The target was a transcription regulator AsnC/Lrp ligand binding domain-containing protein from Nitrososphaerota.

Target sequence: MEKSSVTYAPPEAAFIMINCEMGYELSVEEELRNITGITEIERTIGNYDIVAKVEVQSVKTLRDIITFKIRRIKEVRSTTTLMCIDSTLPMIAQ

Starting antibody Fv, with each chain numbered sequentially: VH: EVQLVESGGGLVKPGGSLKLSCAASGFTFSSFAMSWVRQTPEKRLELVAHILRSSGKAYYPDTVKGRFTISRDNAKNTLYLQMSSLKSEDTAMYYCTRVLRNNLALDYWGQGTTLTVSS VL: DIVMTQSHKFMSTSVGDRVSITCKASQDVLEFAAWYQQRPGQSPKLLIYSSSNRATGVPDRFTGSGSGTDFTFTISSVQAEDLAVYYCQQHYDTLFTFGGGTKLEIK

Predicted starting complex, target first:
């Protein structure tokens, strides 16, 4: 779906909670940093090994990145998506 | 100020070898993926090699796979391109490029170094 | 390989005009297209990435749009220093590829 180049639509954002094969957390992080659209990556302690933030223009792009980029990393065991809602006030400038 | 300075270009006969270097400064080199991109005499831009921020994993288009090796030394802030079995089609200006973090666009380019492959 | 096609090799314009350069991908690259400017004798410079994001320090007369396969780069009011070749790039795939370039000439 085309969007106007001057719309105030906020970017779509989600946190992707990632579990890795044991011992592969650093290599998965490096792979994630090679994926366009992931803007923040943190290794974590608890139920998840890595948390990544994806900021893209559409839900379609978000789903495609998760399915065809993140989940295709060999040592990724699972992902859980938390969609951001009510992002910051509408952006006026880039 | 981010700077990327290529060196090592020159004239080489077909079948020969040459190693390019790129000295990086003004940023934390180990935090960025890097690429070599060449510009042919016809002014086309082509990816030659891409390397992740840790040394090791590299990606090559089929045109150079098996002949070129990208490497990096993060302690020396230096990117390398070892080229062998050179062909006339490899004649180009070779640019060292920094890959935008969490992206594959190229936010900084060096001045380039010229490789000419001719008899 | 994903082929990026810029159908116009040359475009001529005047200072103050609005100009748009197009680029078509051979397959869906989502929003992941970038635009580069190469002035005579200089290295390419990133202007736009992810279809519409301006790189740091790029004037706001430079804009980009599009998704999927069709991408447009626009200069809203051309200035004399905009004489350059403009390249698109898909950056969806790790083996990223460039368009053939569009040379903008200023009358």

All structures and binding effects were predicted by computer, not measured.

## Mutant 1: light N53Q

For light N53Q, predicted affinity held steady against the starting design, which remained the incumbent, or best so far. Neither amide made a stable target contact from this CDR-L2 position, so the extra length probably had little to act on.

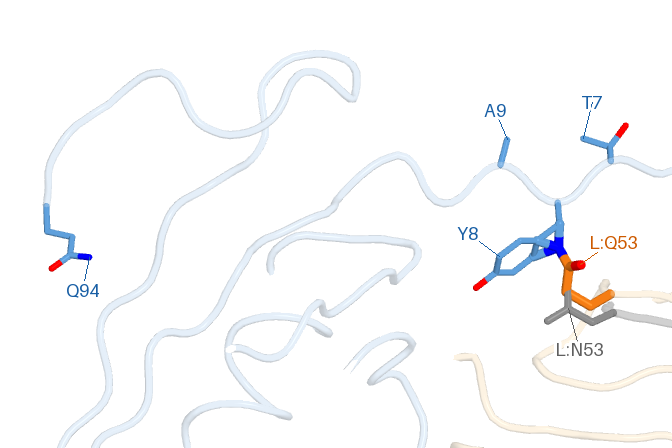
Light N53Q near target T7, Y8, A9 and Q94, with the old side chain gray, the new one orange and target residues blue. Throughout, dashed lines are the polar contacts of just the one model drawn; only those that persist from model to model count as bonds in the text.

## Mutant 2: heavy R53V

The heavy R53V mutant was predicted to bind about as tightly as the incumbent, and was set aside. In CDR-H2, the arginine had rested against target R33, putting like charges together. Valine made a backbone hydrogen bond to target E30 instead. Relief from repulsion may have been offset by lost packing.

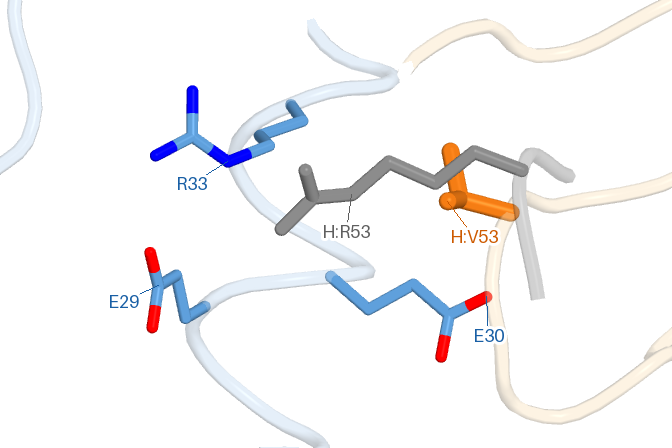
Heavy R53V beside target E29, E30 and R33.

## Mutant 3: heavy S54N, light Y92Q/T94A

Heavy S54N with light Y92Q/T94A was predicted to lose affinity, and the incumbent stayed. Heavy S54 had made a backbone hydrogen bond to target E30. In CDR-L3, Y92 had packed against target K69 and T94 had hydrogen-bonded to target N34. The mutant could not be placed reliably, so its contacts were unknown and no single swap could be blamed.

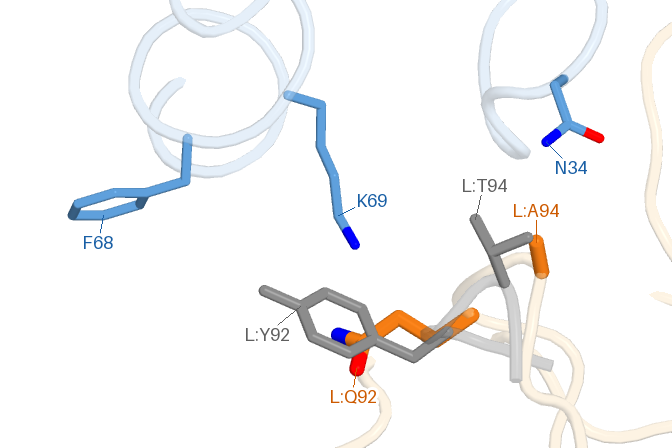
Light Y92Q/T94A with target N34, F68 and K69.

## Mutant 4: light E31L/Y92Q/D93W

The call for light E31L/Y92Q/D93W was that predicted binding was down, and it was dropped. Light E31, in CDR-L1, had hydrogen-bonded to target T61 and the backbone of target Q57, which a leucine side chain cannot do. The other swaps removed the ring beside target K69 and enlarged a residue that had only grazed it. Without a trustworthy binding mode, these remained possible causes.

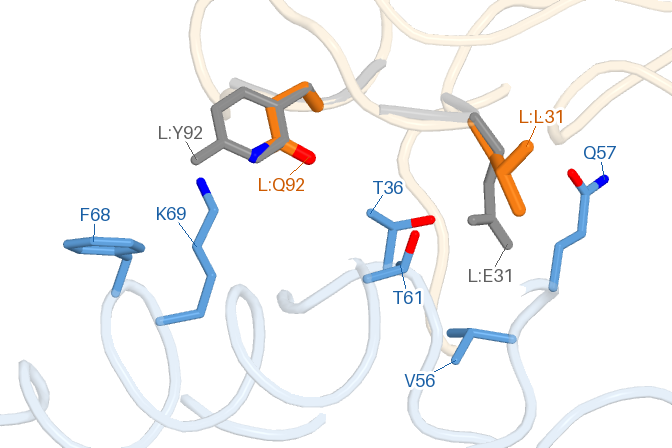
Light E31L/Y92Q overlaid on the earlier design's pose, with target Q57, T61, F68 and K69.

## Mutant 5: heavy Y59T, light F32T/S50L

For heavy Y59T with light F32T/S50L, predicted affinity declined, leaving the incumbent in place. Heavy Y59 had only brushed the target, and light S50 had made a backbone hydrogen bond to target Q57. Light F32 had lain against target T36, T61 and I65, a patch threonine would probably cover poorly. The mutant's placement was too uncertain to check this.

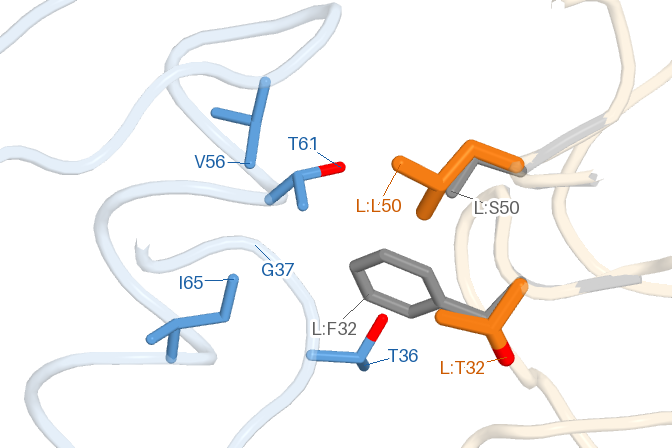
Light F32T/S50L overlaid on the earlier design's pose, with target T36, V56, T61 and I65.

## Mutant 6: light S50R/Y92F/T94Y

The light S50R/Y92F/T94Y mutant was predicted to bind less tightly than the incumbent, and was not kept. It retained a ring at the position facing target K69, but put bulky residues where small ones had bonded to target Q57 and N34. Crowding was plausible, though no dependable complex emerged to show it.

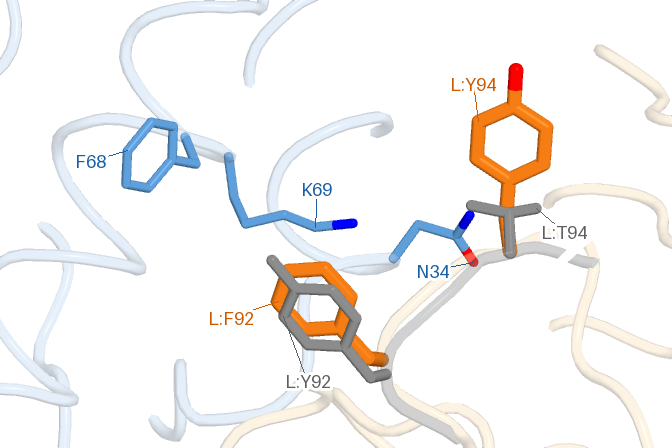
Light Y92F/T94Y with target N34, F68 and K69.

## Mutant 7: light F32Y

Light F32Y was predicted to lose affinity, and phenylalanine was retained. The swap added only a hydroxyl to the ring lying against target T36, T61 and I65, yet the mutant had no well-defined position on the target. The site may have lacked room or a bonding partner for that polar group.

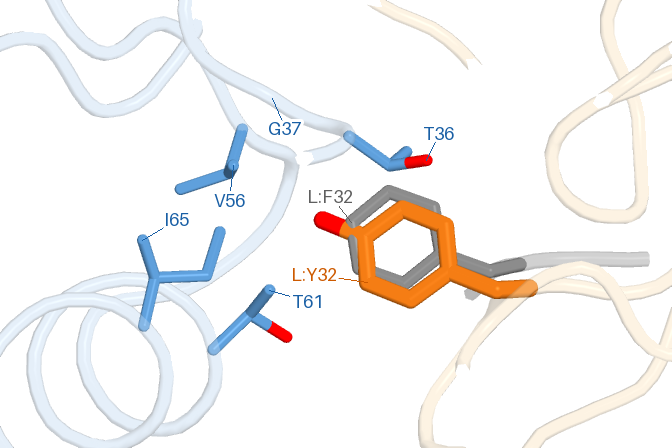
Light F32Y among target T36, G37, V56, T61 and I65.

## Mutant 8: light L30N

For light L30N, the call was that predicted binding was sharply up, and this mutant became the incumbent. The CDR-L1 leucine had packed against target T61 and D64, setting a hydrocarbon beside a carboxylate. Asparagine kept the T61 packing and hydrogen-bonded to D64. Giving that charged helix residue a polar partner was the likely source of the gain.

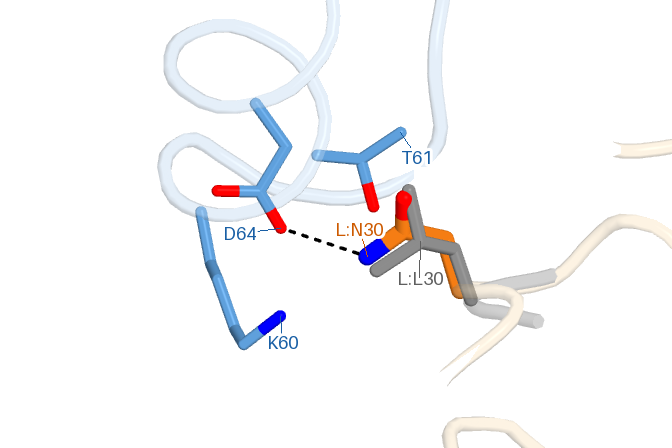
Light L30N facing target K60, T61 and D64.

## Mutant 9: light T94D

For light T94D, predicted affinity declined, and the swap was discarded. Threonine and aspartate both hydrogen-bonded to target N34, so the contacts did not explain the loss. One possibility was the cost of drawing a charge out of water without a countercharge.

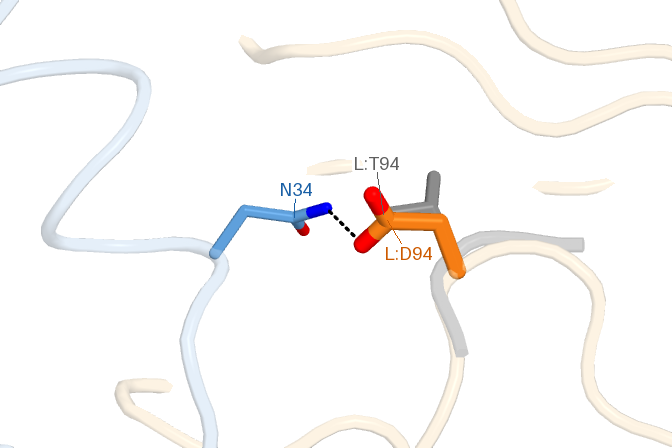
Light T94D beside target N34.

## Mutant 10: heavy L104K

The heavy L104K mutant was predicted to bind less tightly than the incumbent, which stayed. The CDR-H3 leucine had just skimmed target N34 and T36, whereas lysine hydrogen-bonded to T36 and the N34 backbone. Light D93 also gained a salt bridge to target K69. However, heavy N103 lost its bond to target T36, and light H91 traded its own for a backbone bond. The new contacts may not have repaid that disruption and the partial burial of a charge.

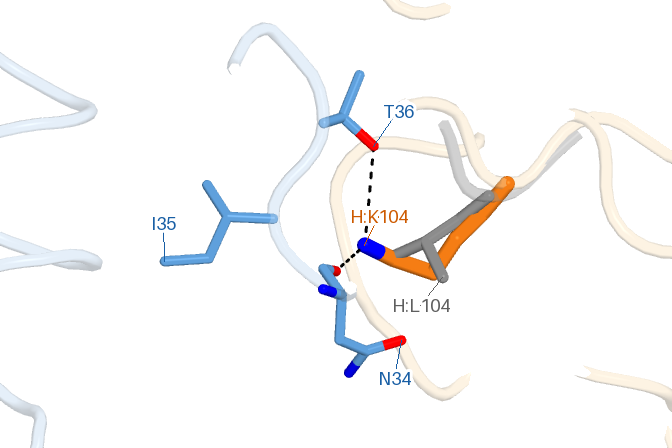
Heavy L104K near target N34, I35 and T36.

## Mutant 11: heavy N103Y

Heavy N103Y was predicted to keep the incumbent's affinity, and was not adopted. Asparagine's hydrogen bond to target T36 gave way to glancing contacts with target T36, G37, T39 and E55. Either the bond was worth little or the broader ring made up for it.

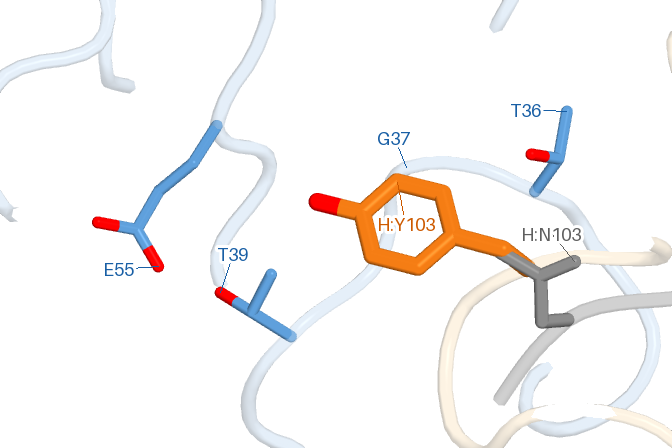
Heavy N103Y with target T36, G37, T39 and E55.

## Mutant 12: heavy L52Y/N103Y, light Y92W

The call for heavy L52Y/N103Y with light Y92W was that predicted binding was up, and all three swaps entered the incumbent. Heavy Y52 kept leucine's packing on target E30 and N34 while adding packing and a hydrogen bond to target E31. Heavy Y103 settled against target G37. Light W92 preserved the packing and backbone bond at target K69, and its larger ring also reached target D64 and I65.

Elsewhere, light N30 gained a bond to target K60 and light E31 packed against target V56, while light T94 let go of target N34 and heavy R53 lost a backbone bond to target E30. This mutant alone could not apportion the credit.

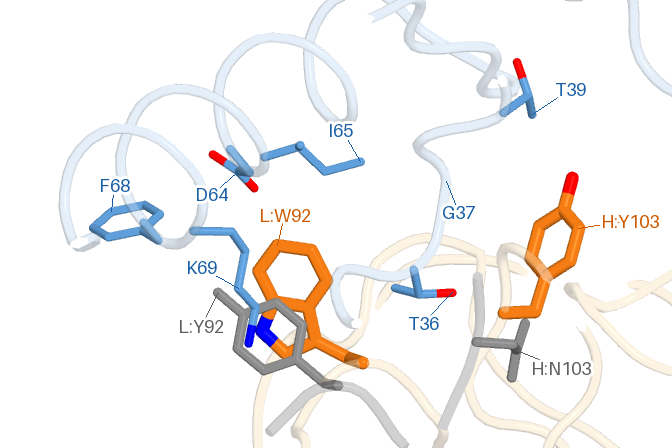
Light Y92W and heavy N103Y with target G37, D64, I65 and K69.

## Mutant 13: heavy Y52L

For the reversion heavy Y52L, predicted affinity held steady, and the incumbent kept its tyrosine. Leucine still packed on target E30 and N34 but gave up target E31, while heavy R53 regained its backbone bond to target E30. Tyrosine therefore seemed dispensable. Since heavy N103Y alone had also been neutral, the preceding gain pointed to light W92, perhaps in concert with heavy Y103.

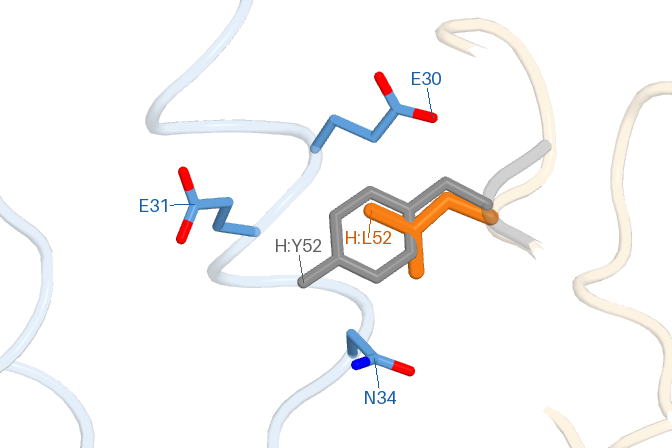
Heavy Y52L against target E30, E31 and N34.

## Mutant 14: heavy Y52L/Y103K, light W92Y

The mutant carrying heavy Y52L/Y103K and light W92Y was predicted to bind far less tightly than the incumbent, and was dropped. Heavy K103 only grazed target T36 and T39, abandoning the packing on target G37. Light Y92 held target K69 but no longer covered D64 or I65, and light N30 lost its bonds to target K60 and T61. Heavy Y52L had been harmless alone, so the smaller ring and the lysine were the likelier causes, in unknown shares.

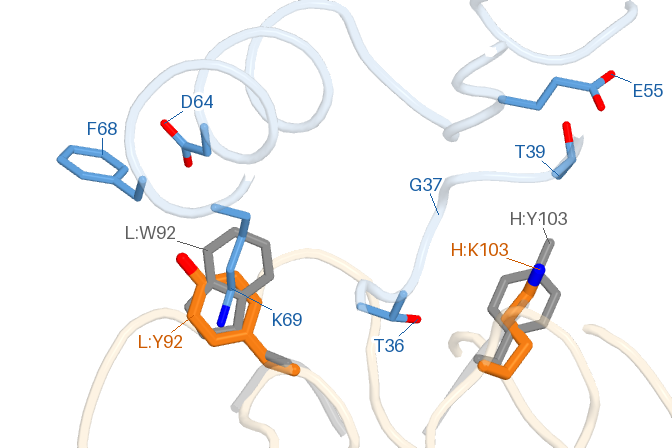
Light W92Y and heavy Y103K with target T36, T39, D64 and K69.

## Mutant 15: heavy L104N, light E31L/S52L

Heavy L104N with light E31L/S52L was predicted to lose a great deal of affinity, and the incumbent stood. Light L31 still packed on target Q57 but lost glutamate's hydrogen bonds to Q57 and T61 and its packing on V56. Light position 52 stayed marginal. Heavy N104 bonded to the backbone of target N34, while light S50 and H91 lost their bonds to target Q57 and T36. The stripped polar contacts offered a plausible explanation, though no swap was isolated.

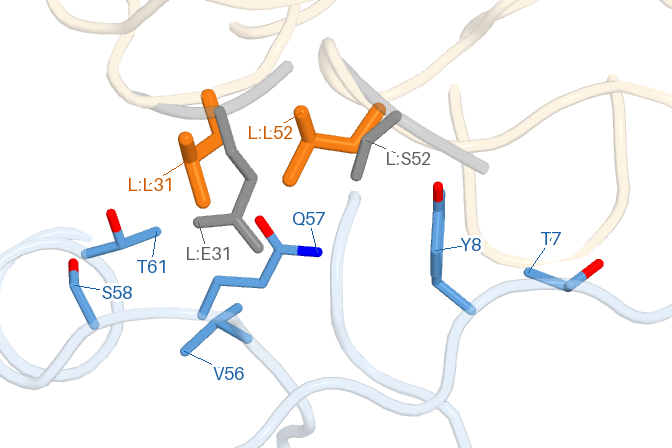
Light E31L/S52L near target V56, Q57, S58 and T61.

## Mutant 16: light F32L

For light F32L, the call was that predicted binding was down, so it was not carried forward. Phenylalanine had spanned target T36, G37, T61 and I65, while leucine scarcely reached T36 and T61. Heavy Y103 and L104 picked up contacts, but others, including light N30's bond to target T61, disappeared. With tyrosine also disfavored, the site seemed to need a full ring without a polar tip.

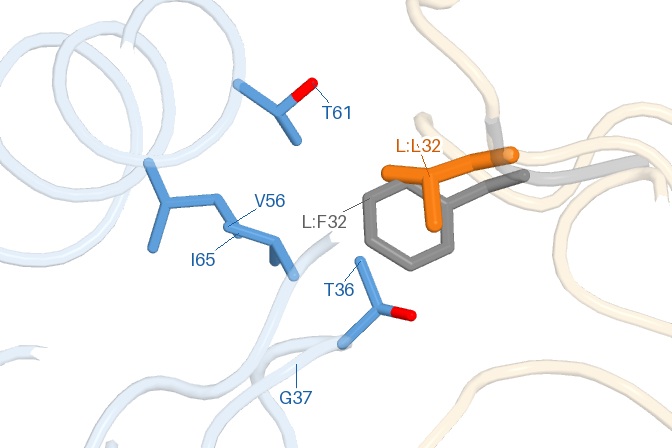
Light F32L among target T36, G37, T61 and I65.

## Mutant 17: heavy R53K, light F32Y/W92Y

For heavy R53K with light F32Y/W92Y, predicted affinity declined steeply, and the incumbent was unchanged. The antibody shifted on the target, and heavy K53 found no lasting contact where arginine had met target R33. Light Y32 lost target G37 and I65, and light Y92 lost target D64 and I65. Both rings thus left I65, which fitted the earlier results, but the swaps' effects could not be separated.

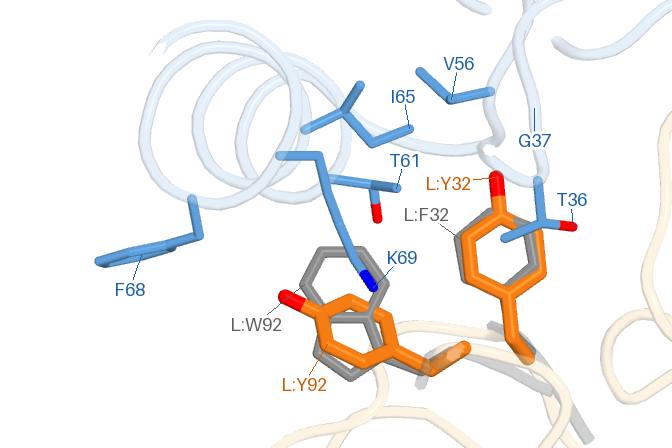
Light F32Y/W92Y with target T36, T61, I65 and K69.

## Mutant 18: heavy R53Q

The heavy R53Q mutant was predicted to bind more tightly than the incumbent, and replaced it. Glutamine removed the positive charge beside target R33, made a backbone hydrogen bond to target E30 and bonded to target N34. Heavy H50 lost its own bond to N34, and heavy S54 lost one to E30. Valine had also removed the charge, without benefit in the starting design, so glutamine's polar reach probably mattered too.

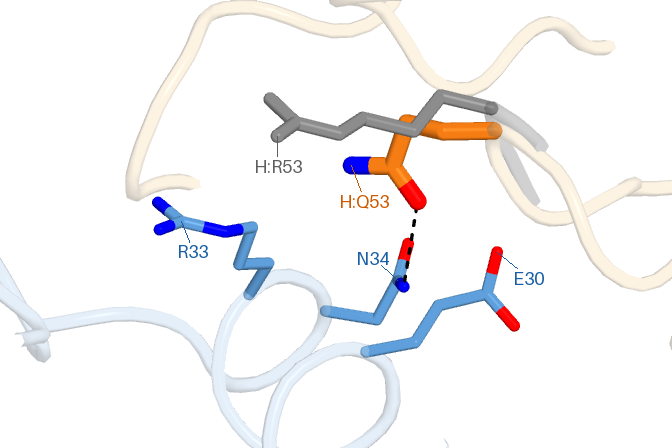
Heavy R53Q with target E30, R33 and N34.

## The resulting design

The best design overall carried heavy L52Y/R53Q/N103Y and light L30N/Y92W. It was predicted to bind far better than the start, with a confidently modelled interface.

Final sequence: VH: EVQLVESGGGLVKPGGSLKLSCAASGFTFSSFAMSWVRQTPEKRLELVAHIYQSSGKAYYPDTVKGRFTISRDNAKNTLYLQMSSLKSEDTAMYYCTRVLRNYLALDYWGQGTTLTVSS VL: DIVMTQSHKFMSTSVGDRVSITCKASQDVNEFAAWYQQRPGQSPKLLIYSSSNRATGVPDRFTGSGSGTDFTFTISSVQAEDLAVYYCQQHWDTLFTFGGGTKLEIK

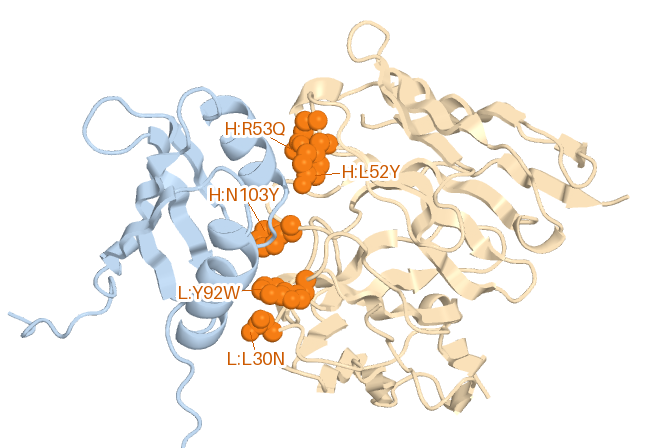
The whole final complex, with the target pale blue, the binder pale orange and side chains that differ from the start as orange spheres.

## What the target wanted

Along the target helix from K60 to K69, the predictions favored polar partners next to aromatic packing. Light position 30 did best with asparagine, which bonded to target K60, T61 and D64. Light 32 preferred phenylalanine to tyrosine or leucine. Tryptophan appeared to suit light 92, covering target D64, I65 and K69, though it was never tested alone. Light E31 bonded to target Q57 and T61, and both combinations replacing it with leucine fared worse. Light D28 supplied a salt bridge to target K60.

On the target helix from E30 to N34, the predictions favored a neutral amide at heavy 53, and accepted either leucine or tyrosine at heavy 52. Heavy S54, S55 and K57 engaged target E30 and E31. At the adjoining target loop, heavy N102 paired backbone to backbone with G37 and light H91 bonded to T36, while heavy 103 tolerated asparagine or tyrosine.

The predictions argued against shrinking the rings at light 32 and 92, adding a hydroxyl at light 32, keeping arginine beside target R33, or introducing aspartate at light 94 or lysine at heavy 104. New hydrogen bonds did not guarantee a predicted gain, particularly when neighboring contacts were disturbed.